The site on the RNase A-like domain-containing protein of Geobacillus stearothermophilus posed a problem of mixed chemistry. Its strands presented threonines alongside aliphatic and aromatic side chains, and the bordering loops carried charges of both signs. A binder had to cover nonpolar surface while supplying partners for any polar groups it buried.

Target sequence: MAKHVAQTDNDLIKRANGKEKSDATSYTNKNTAISVIDKTIKQNAEDIANWLLNTDIDTKTLLYTSKESIGKGVYRGEKNVHRDIRQAVTVLKRDPSAKEGFIILTSFPVLKWRGK

Starting binder sequence: SPARDARLARAAIAVIEDYARNPEQDPLDVIRRVGEYLEDIESLAVEADVLSDLLSVILKFVPEGDPRYDDVMDRFEDLVAATVNNHAERVARQ

Predicted structure:
Amino acid sequence: MAKHVAQTDNDLIKRANGKEKSDATSYTNKNTAISVIDKTIKQNAEDIANWLLNTDIDTKTLLYTSKESIGKGVYRGEKNVHRDIRQAVTVLKRDPSAKEGFIILTSFPVLKWRGK
Amino acid sequence: SPARDARLARAAIAVIEDYARNPEQDPLDVIRRVGEYLEDIESLAVEADVLSDLLSVILKFVPEGDPRYDDVMDRFEDLVAATVNNHAERVARQ
Repeated sequence: MAKHVAQTDNDLIKRANGKEKSDATSYTNKNTAISVIDKTIKQNAEDIANWLLNTDIDTKTLLYTSKESIGKGVYRGEKNVHRDIRQAVTVLKRDPSAKEGFIILTSFPVLKWRGK
Repeated sequence: SPARDARLARAAIAVIEDYARNPEQDPLDVIRRVGEYLEDIESLAVEADVLSDLLSVILKFVPEGDPRYDDVMDRFEDLVAATVNNHAERVARQ
């Protein structure tokens, strides 16, 4: 999760051009990440409740689309920083000790698909 | 079609179940193989369910603290990103 929050442009460029050359993304800051996660959970409240009550699956993957930019990213092998990212993913993990029955395993902005 | 999505999801789940029975397999290869089925599924809800099942099973054998955990999570996150983007691209073309 830390690698996806408040990262600098250089952090993202290094990650996108590292050994594995994966796309690299970051939420603008911690407040944006918290807001997106909170909205994602509220938007999916019924699915989360069903997941907790009616399944024994350990994790739940949730999607979110924002009307405004929530972060930035660098496509693998590139140096240009894209600053208008509006999609995010949050993964919950079942945790009976948590007040809500789960914790946030990871959450990150998703770069738009480039097509072919 | 929903029927085609159900067949593809069942095939992806079969890969996940085989990994659960034979966990000596490379979890990164399991992620890649499941991803191949996800490329053809149309329903994002079905894809999300498969992704949830996938990660749930992998973490039983590669939990936090395992030296492979970071690589597994990186590949899983890449797969989720690809899945979301494939769906968005499909919707945009319609």

The 94-residue minibinder met this surface through helices 3 and 4. Each step made one edit to the running best, initially the starting design. All structures and outcomes were computed from models of the interface, and none was measured.

The first step changed E to H at position 77 in binder helix 4, where the glutamate had hydrogen-bonded to target H4 and T106 and rested against F108. The variant showed reduced predicted binding. It could not be placed reliably on the target, so its contacts were unknown. Histidine probably lacked the reach and the paired acceptor oxygens of glutamate.

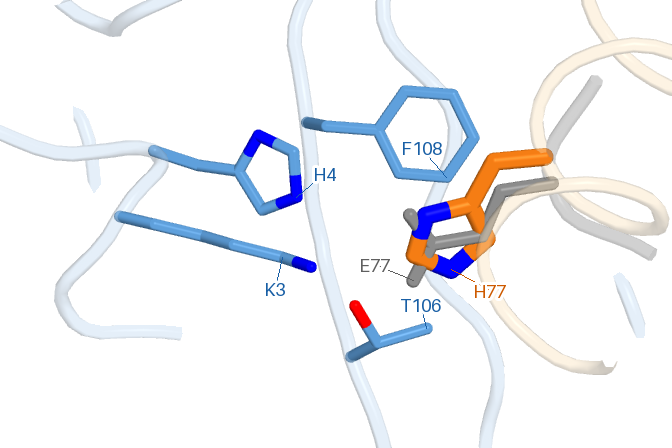
E to H at binder position 77 near target K3, H4, T106 and F108, with the old side chain gray, the new one orange and target residues blue. In every panel, a dashed line is a polar contact in that particular model; the text follows the consensus of the predictions, so the two can differ.

The next edit was A to E at position 11 in helix 1, where alanine had made no persistent target contact. Its predicted standing matched that of the running best. The glutamate also found no partner, consistent with a position outside the interface, and was not kept.

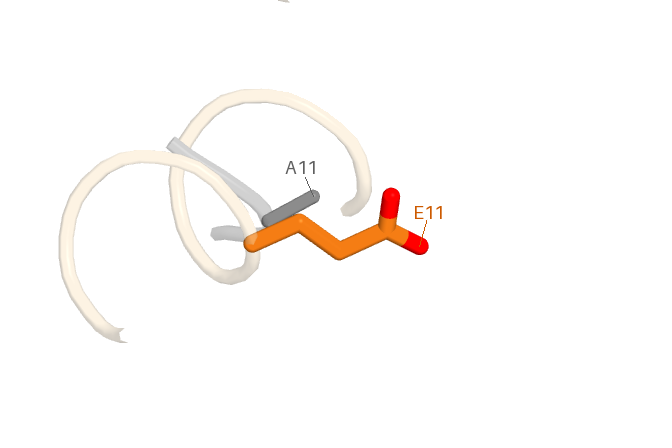
A to E at position 11, with no target residue near enough to be drawn.

D to E at position 74 in helix 4 lengthened an acid that had formed a salt bridge with target K3 while lying near the like-charged E20. This binder was predicted to perform like the running best. Glutamate kept the bridge and added packing and a hydrogen bond with target S22. The conserved charge apparently mattered more than reach, and aspartate stayed.

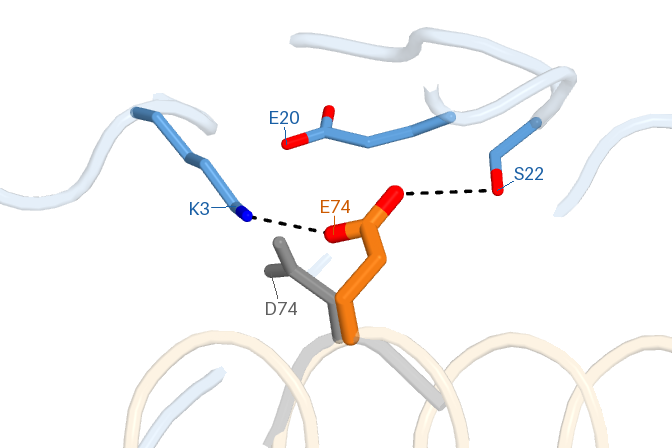
D to E at position 74, with target K3, E20 and S22.

V to I at position 84 in helix 4 enlarged a side chain that had packed against target L63 and Q87. Following this edit, the modelled complex was more stable, and the variant became the running best. Isoleucine touched target L63 and V110, its extra carbon plausibly covering more nonpolar surface. Binder D74 also no longer lay close to target E20.

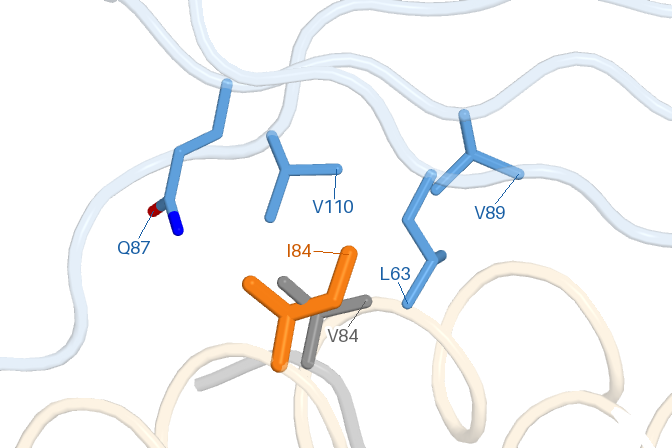
V to I at position 84, with target L63, Q87, V89 and V110.

E to R at position 77 reversed the charge of the residue bonded to target H4 and T106. The edit severely impaired predicted binding. As with histidine, no dependable bound arrangement emerged. Both replacements removed the carboxylate, suggesting that this spot near target K3 called for an acidic hydrogen-bond acceptor.

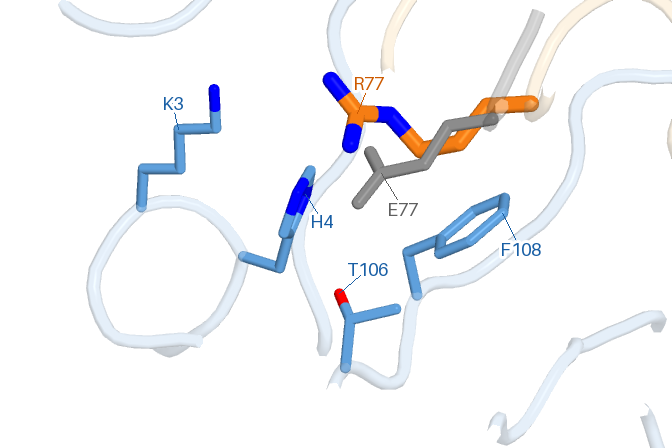
E to R at position 77, with target K3, H4, T106 and F108.

L to F at position 55 in helix 3 replaced a leucine that had leaned on target T59. The variant's computed binding was far weaker than that of the running best. The ring touched target T59, V91 and L105, while binder N86 lost contact with target W113. The added packing did not explain the decline, although a rigid ring may have fitted less well than leucine.

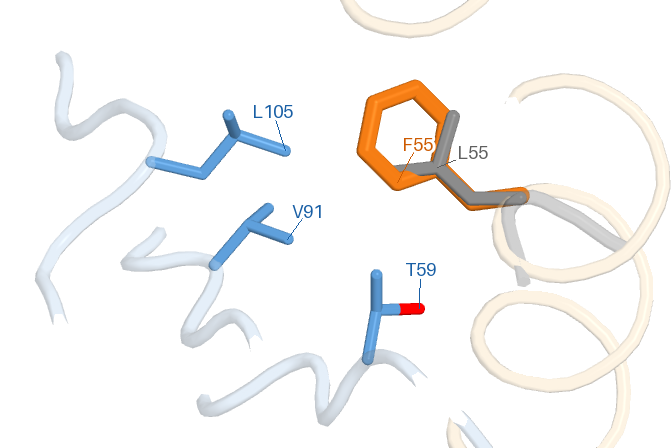
L to F at position 55, with target T59, V91 and L105.

A to N at position 88 in helix 4 altered a residue with no lasting target contact. The variant showed essentially unchanged predicted binding and was set aside. Asparagine hydrogen-bonded to target Q87, but such a peripheral bond may merely have replaced bonds to water.

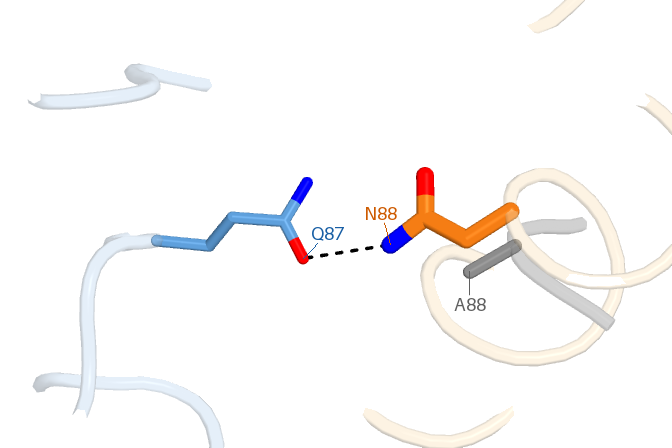
A to N at position 88, with target Q87.

E to D at position 89 in helix 4 shortened a side chain that had only grazed target W113 and K116. Against the running best, the computed result was a tie. Aspartate brushed K116 alone, so these glancing contacts probably contributed little. Glutamate was retained.

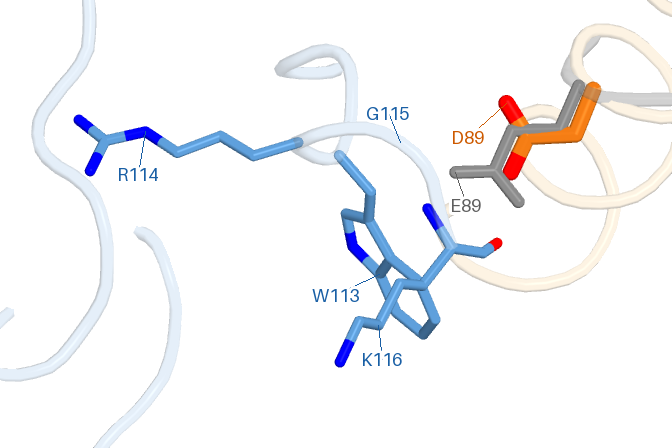
E to D at position 89, with target W113, R114, G115 and K116.

L to N at position 55 put an amide in place of the leucine against target T59. The binder bearing it fell far below the running best in the prediction. Its placement on the target was too uncertain to assign contacts. A short polar group was presumably a poor substitute for leucine near target V91 and L105.

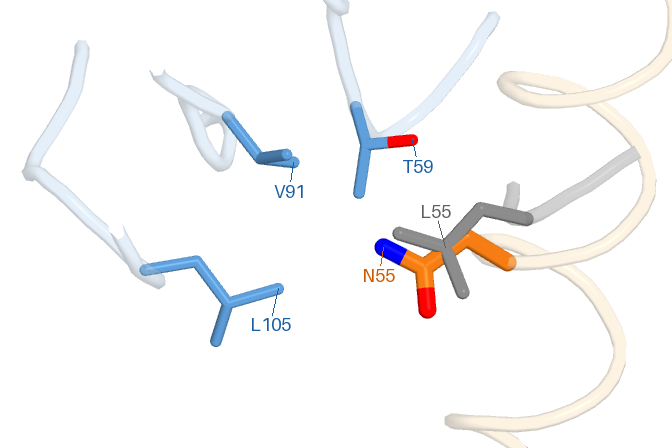
L to N at position 55, with target T59, V91 and L105.

S to D at position 52 in helix 3 replaced a serine that had made hydrogen bonds involving backbone atoms with target T59 and T61. The resulting complex was predicted to be much more stable and became the running best. Aspartate packed along target T59, K60 and T61, keeping the bond to the T61 backbone and adding one to its side chain. Binder M73 also reached target L105. The carboxylate may have engaged this strand more fully than a hydroxyl could.

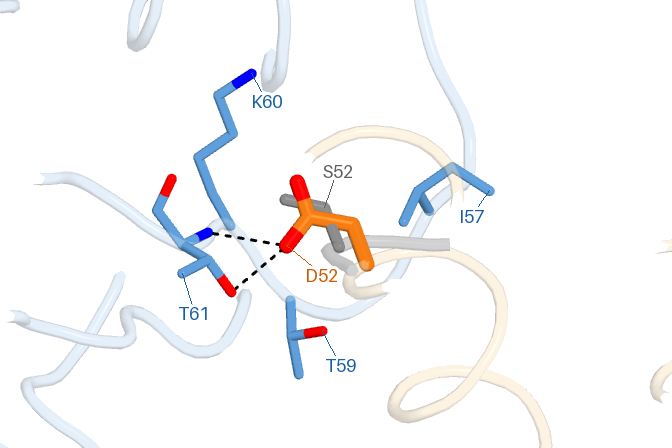
S to D at position 52, with target I57, T59, K60 and T61.

L to P at position 55 again replaced the leucine resting on target T59. This edit sharply impaired modelled binding. Proline still touched T59, but binder D52 lost its packing against target T61. Lacking a backbone NH, proline may have distorted helix 3. Together, the substitutions here suggested a need for a nonpolar, helix-compatible residue of leucine's shape.

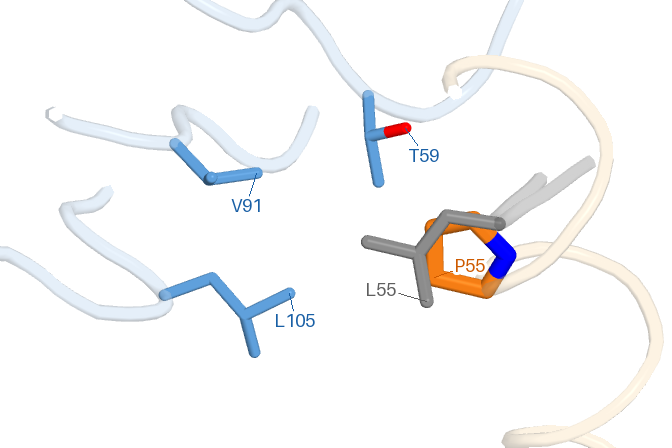
L to P at position 55, with target T59, V91 and L105.

A to L at position 81 in helix 4 enlarged a residue that had only skimmed target V110. Predicted binding was much weaker than that of the running best. Leucine packed against target D23 and V110, but binder N85 lost its hydrogen bonds to the backbone of target L111 and W113, and its contact with K112. The branched side chain may have pushed the helix away from that loop.

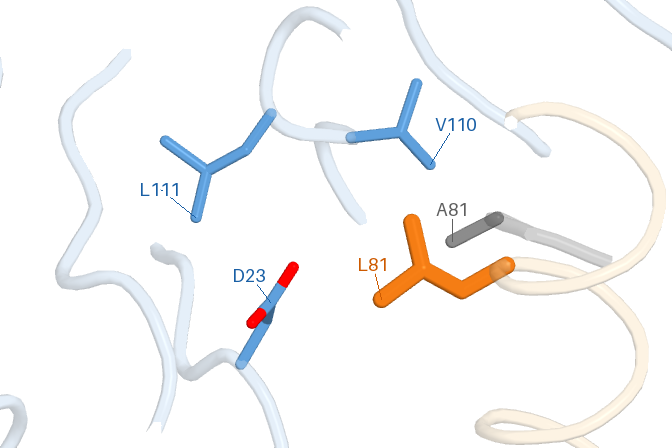
A to L at position 81, with target D23, V110 and L111.

N to L at position 85 in helix 4 removed the amide that had bonded to the backbone of target L111 and W113 and packed against K112 and W113. The variant showed greatly reduced predicted binding. Leucine retained only the K112 contact. Although similar in size, it could not hydrogen-bond through its side chain, which probably left the loop unanchored.

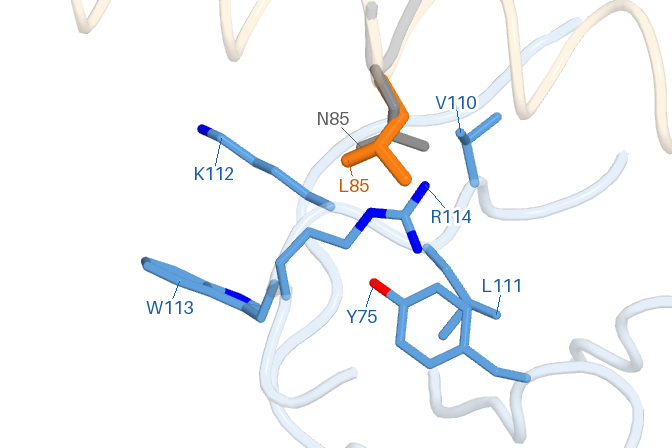
N to L at position 85, with target Y75 and V110 through R114.

D to L at position 78 in helix 4 replaced an acid that had touched and hydrogen-bonded to target S22 and formed a salt bridge with target R76. Its computed standing was below the running best. Leucine still lay against S22 but made neither polar interaction, which likely accounted for the loss.

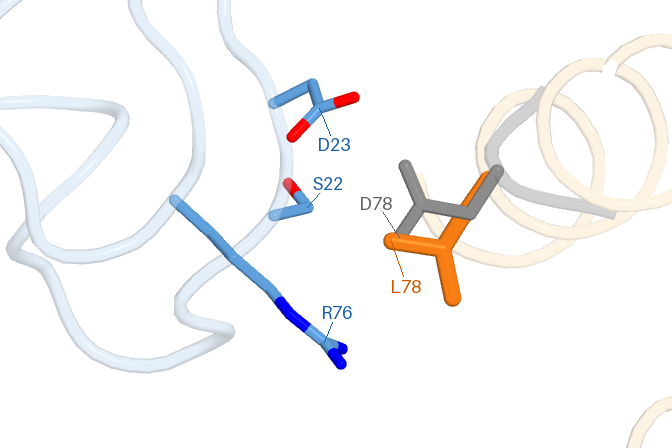
D to L at position 78, with target S22, D23 and R76.

A to Q at position 81 revisited the alanine that had lightly touched target V110. This binder was expected to perform like the running best and was not adopted. Glutamine packed against target F108 and V110, and binder N85 kept its hydrogen bonds, though not its contact with target K112. Size alone therefore seemed not to explain the leucine result, since a more flexible, polar chain was accommodated.

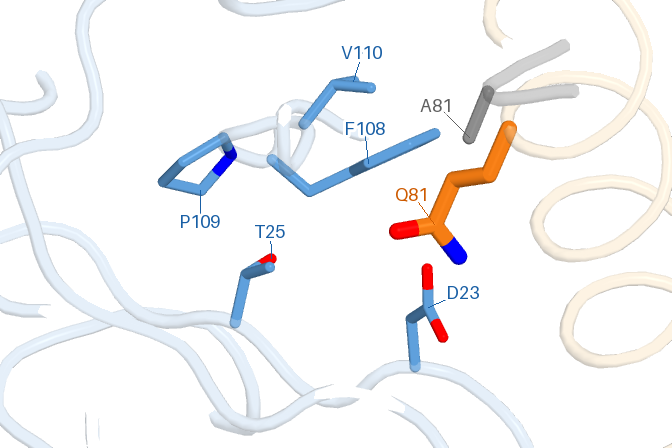
A to Q at position 81, with target D23, T25, F108, P109 and V110.

R to S at position 75 in helix 4 removed an arginine that had formed a salt bridge with target E20. Afterwards, the modelled complex was about equally stable. Serine made no consistent target contact, implying that the bridge, perhaps exposed to water, was dispensable. Arginine remained.

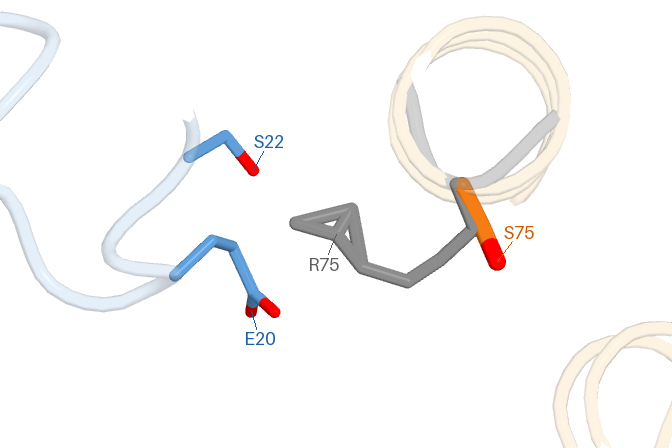
R to S at position 75, with target E20 and S22.

A to F at position 48 in helix 3 placed a ring where alanine had had no regular target contact. The edit improved predicted binding and was carried forward. Phenylalanine lay across target T61, L62 and L63, probably burying strand surface beyond alanine's reach. Binder L59 gained contact with target K93 and binder E89 bonded to target W113, while binder I84 lost its packing on target L63.

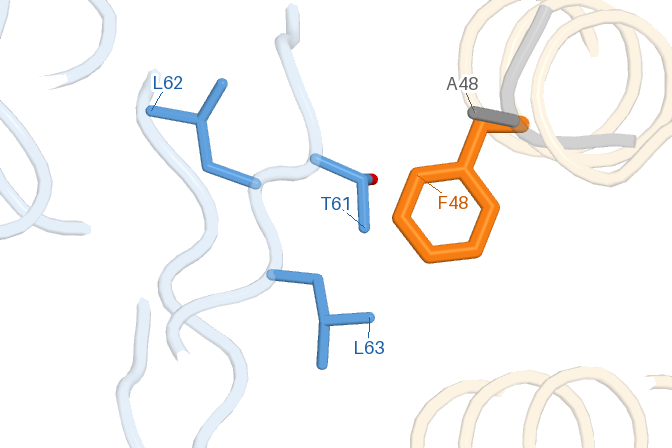
A to F at position 48, with target T61, L62 and L63.

I to V at position 84 restored the starting residue where isoleucine had come to touch target L63, Q87, V89 and V110 only lightly. Computed binding was on par with that of the running best, which kept isoleucine. Valine packed against L63. With binder F48 also covering that residue, the extra carbon may have become redundant.

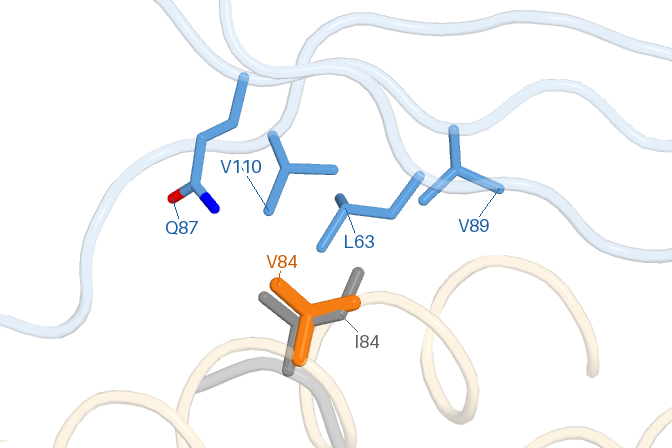
I to V at position 84, with target L63, Q87, V89 and V110.

D to S at position 52 reverted the aspartate that had packed along target T59 through T61 and bonded to both threonines. The variant showed about the same predicted binding, and aspartate was retained. Serine kept the backbone hydrogen bonds but lost the packing and the bond to the T61 side chain. Aspartate's large earlier advantage thus depended on context, possibly because binder F48 now secured the same strand.

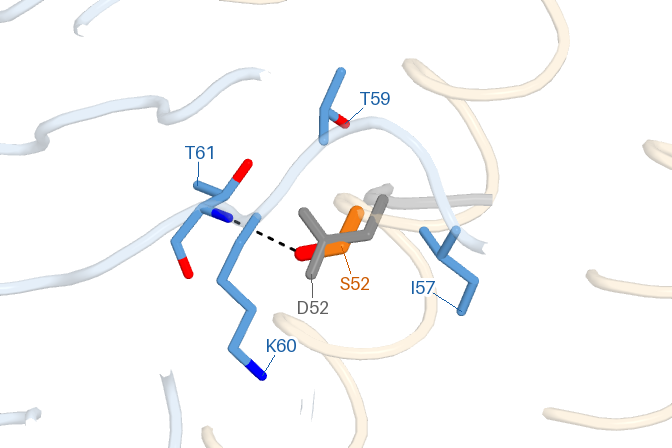
D to S at position 52, with target I57, T59, K60 and T61.

The best design overall combined V to I at position 84, S to D at position 52 and A to F at position 48. Its interface was modelled with confidence, and it was predicted to bind far better than the starting design.

Final binder sequence: SPARDARLARAAIAVIEDYARNPEQDPLDVIRRVGEYLEDIESLAVEFDVLDDLLSVILKFVPEGDPRYDDVMDRFEDLVAATINNHAERVARQ

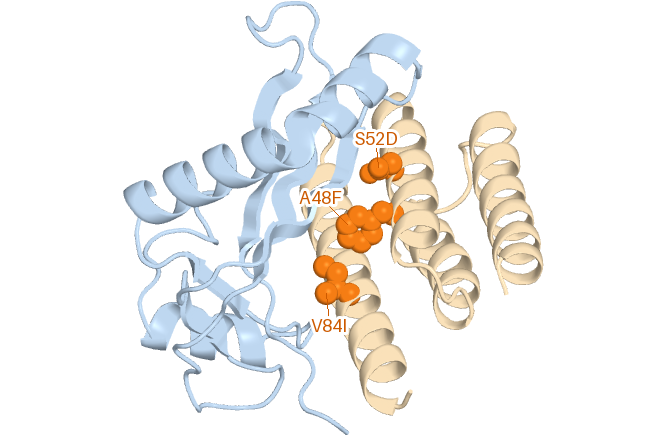
The final complex, with the target pale blue, the binder pale orange and side chains that differ from the start as orange spheres.

On binder helix 3, the predictions favored an aromatic ring at position 48 over target T61 through L63, leucine at 55 against target T59, and a small hydrogen-bonding residue at 52. On helix 4, they favored glutamate at 77 for target H4 and T106, aspartate at 78 for target S22, and asparagine at 85 for the backbone of target L111 and W113. With binder F48 present, either aspartate at 52 or isoleucine at 84 could be reverted, although both were never reverted together. Binder positions 11, 74, 75, 88 and 89 tolerated the edits tried, and added contacts alone did not ensure a gain. The predictions argued against an aromatic, polar or helix-breaking residue at 55, loss of the acid at 77, and leucine at 78, 81 or 85, where it came at the cost of polar interactions with the target.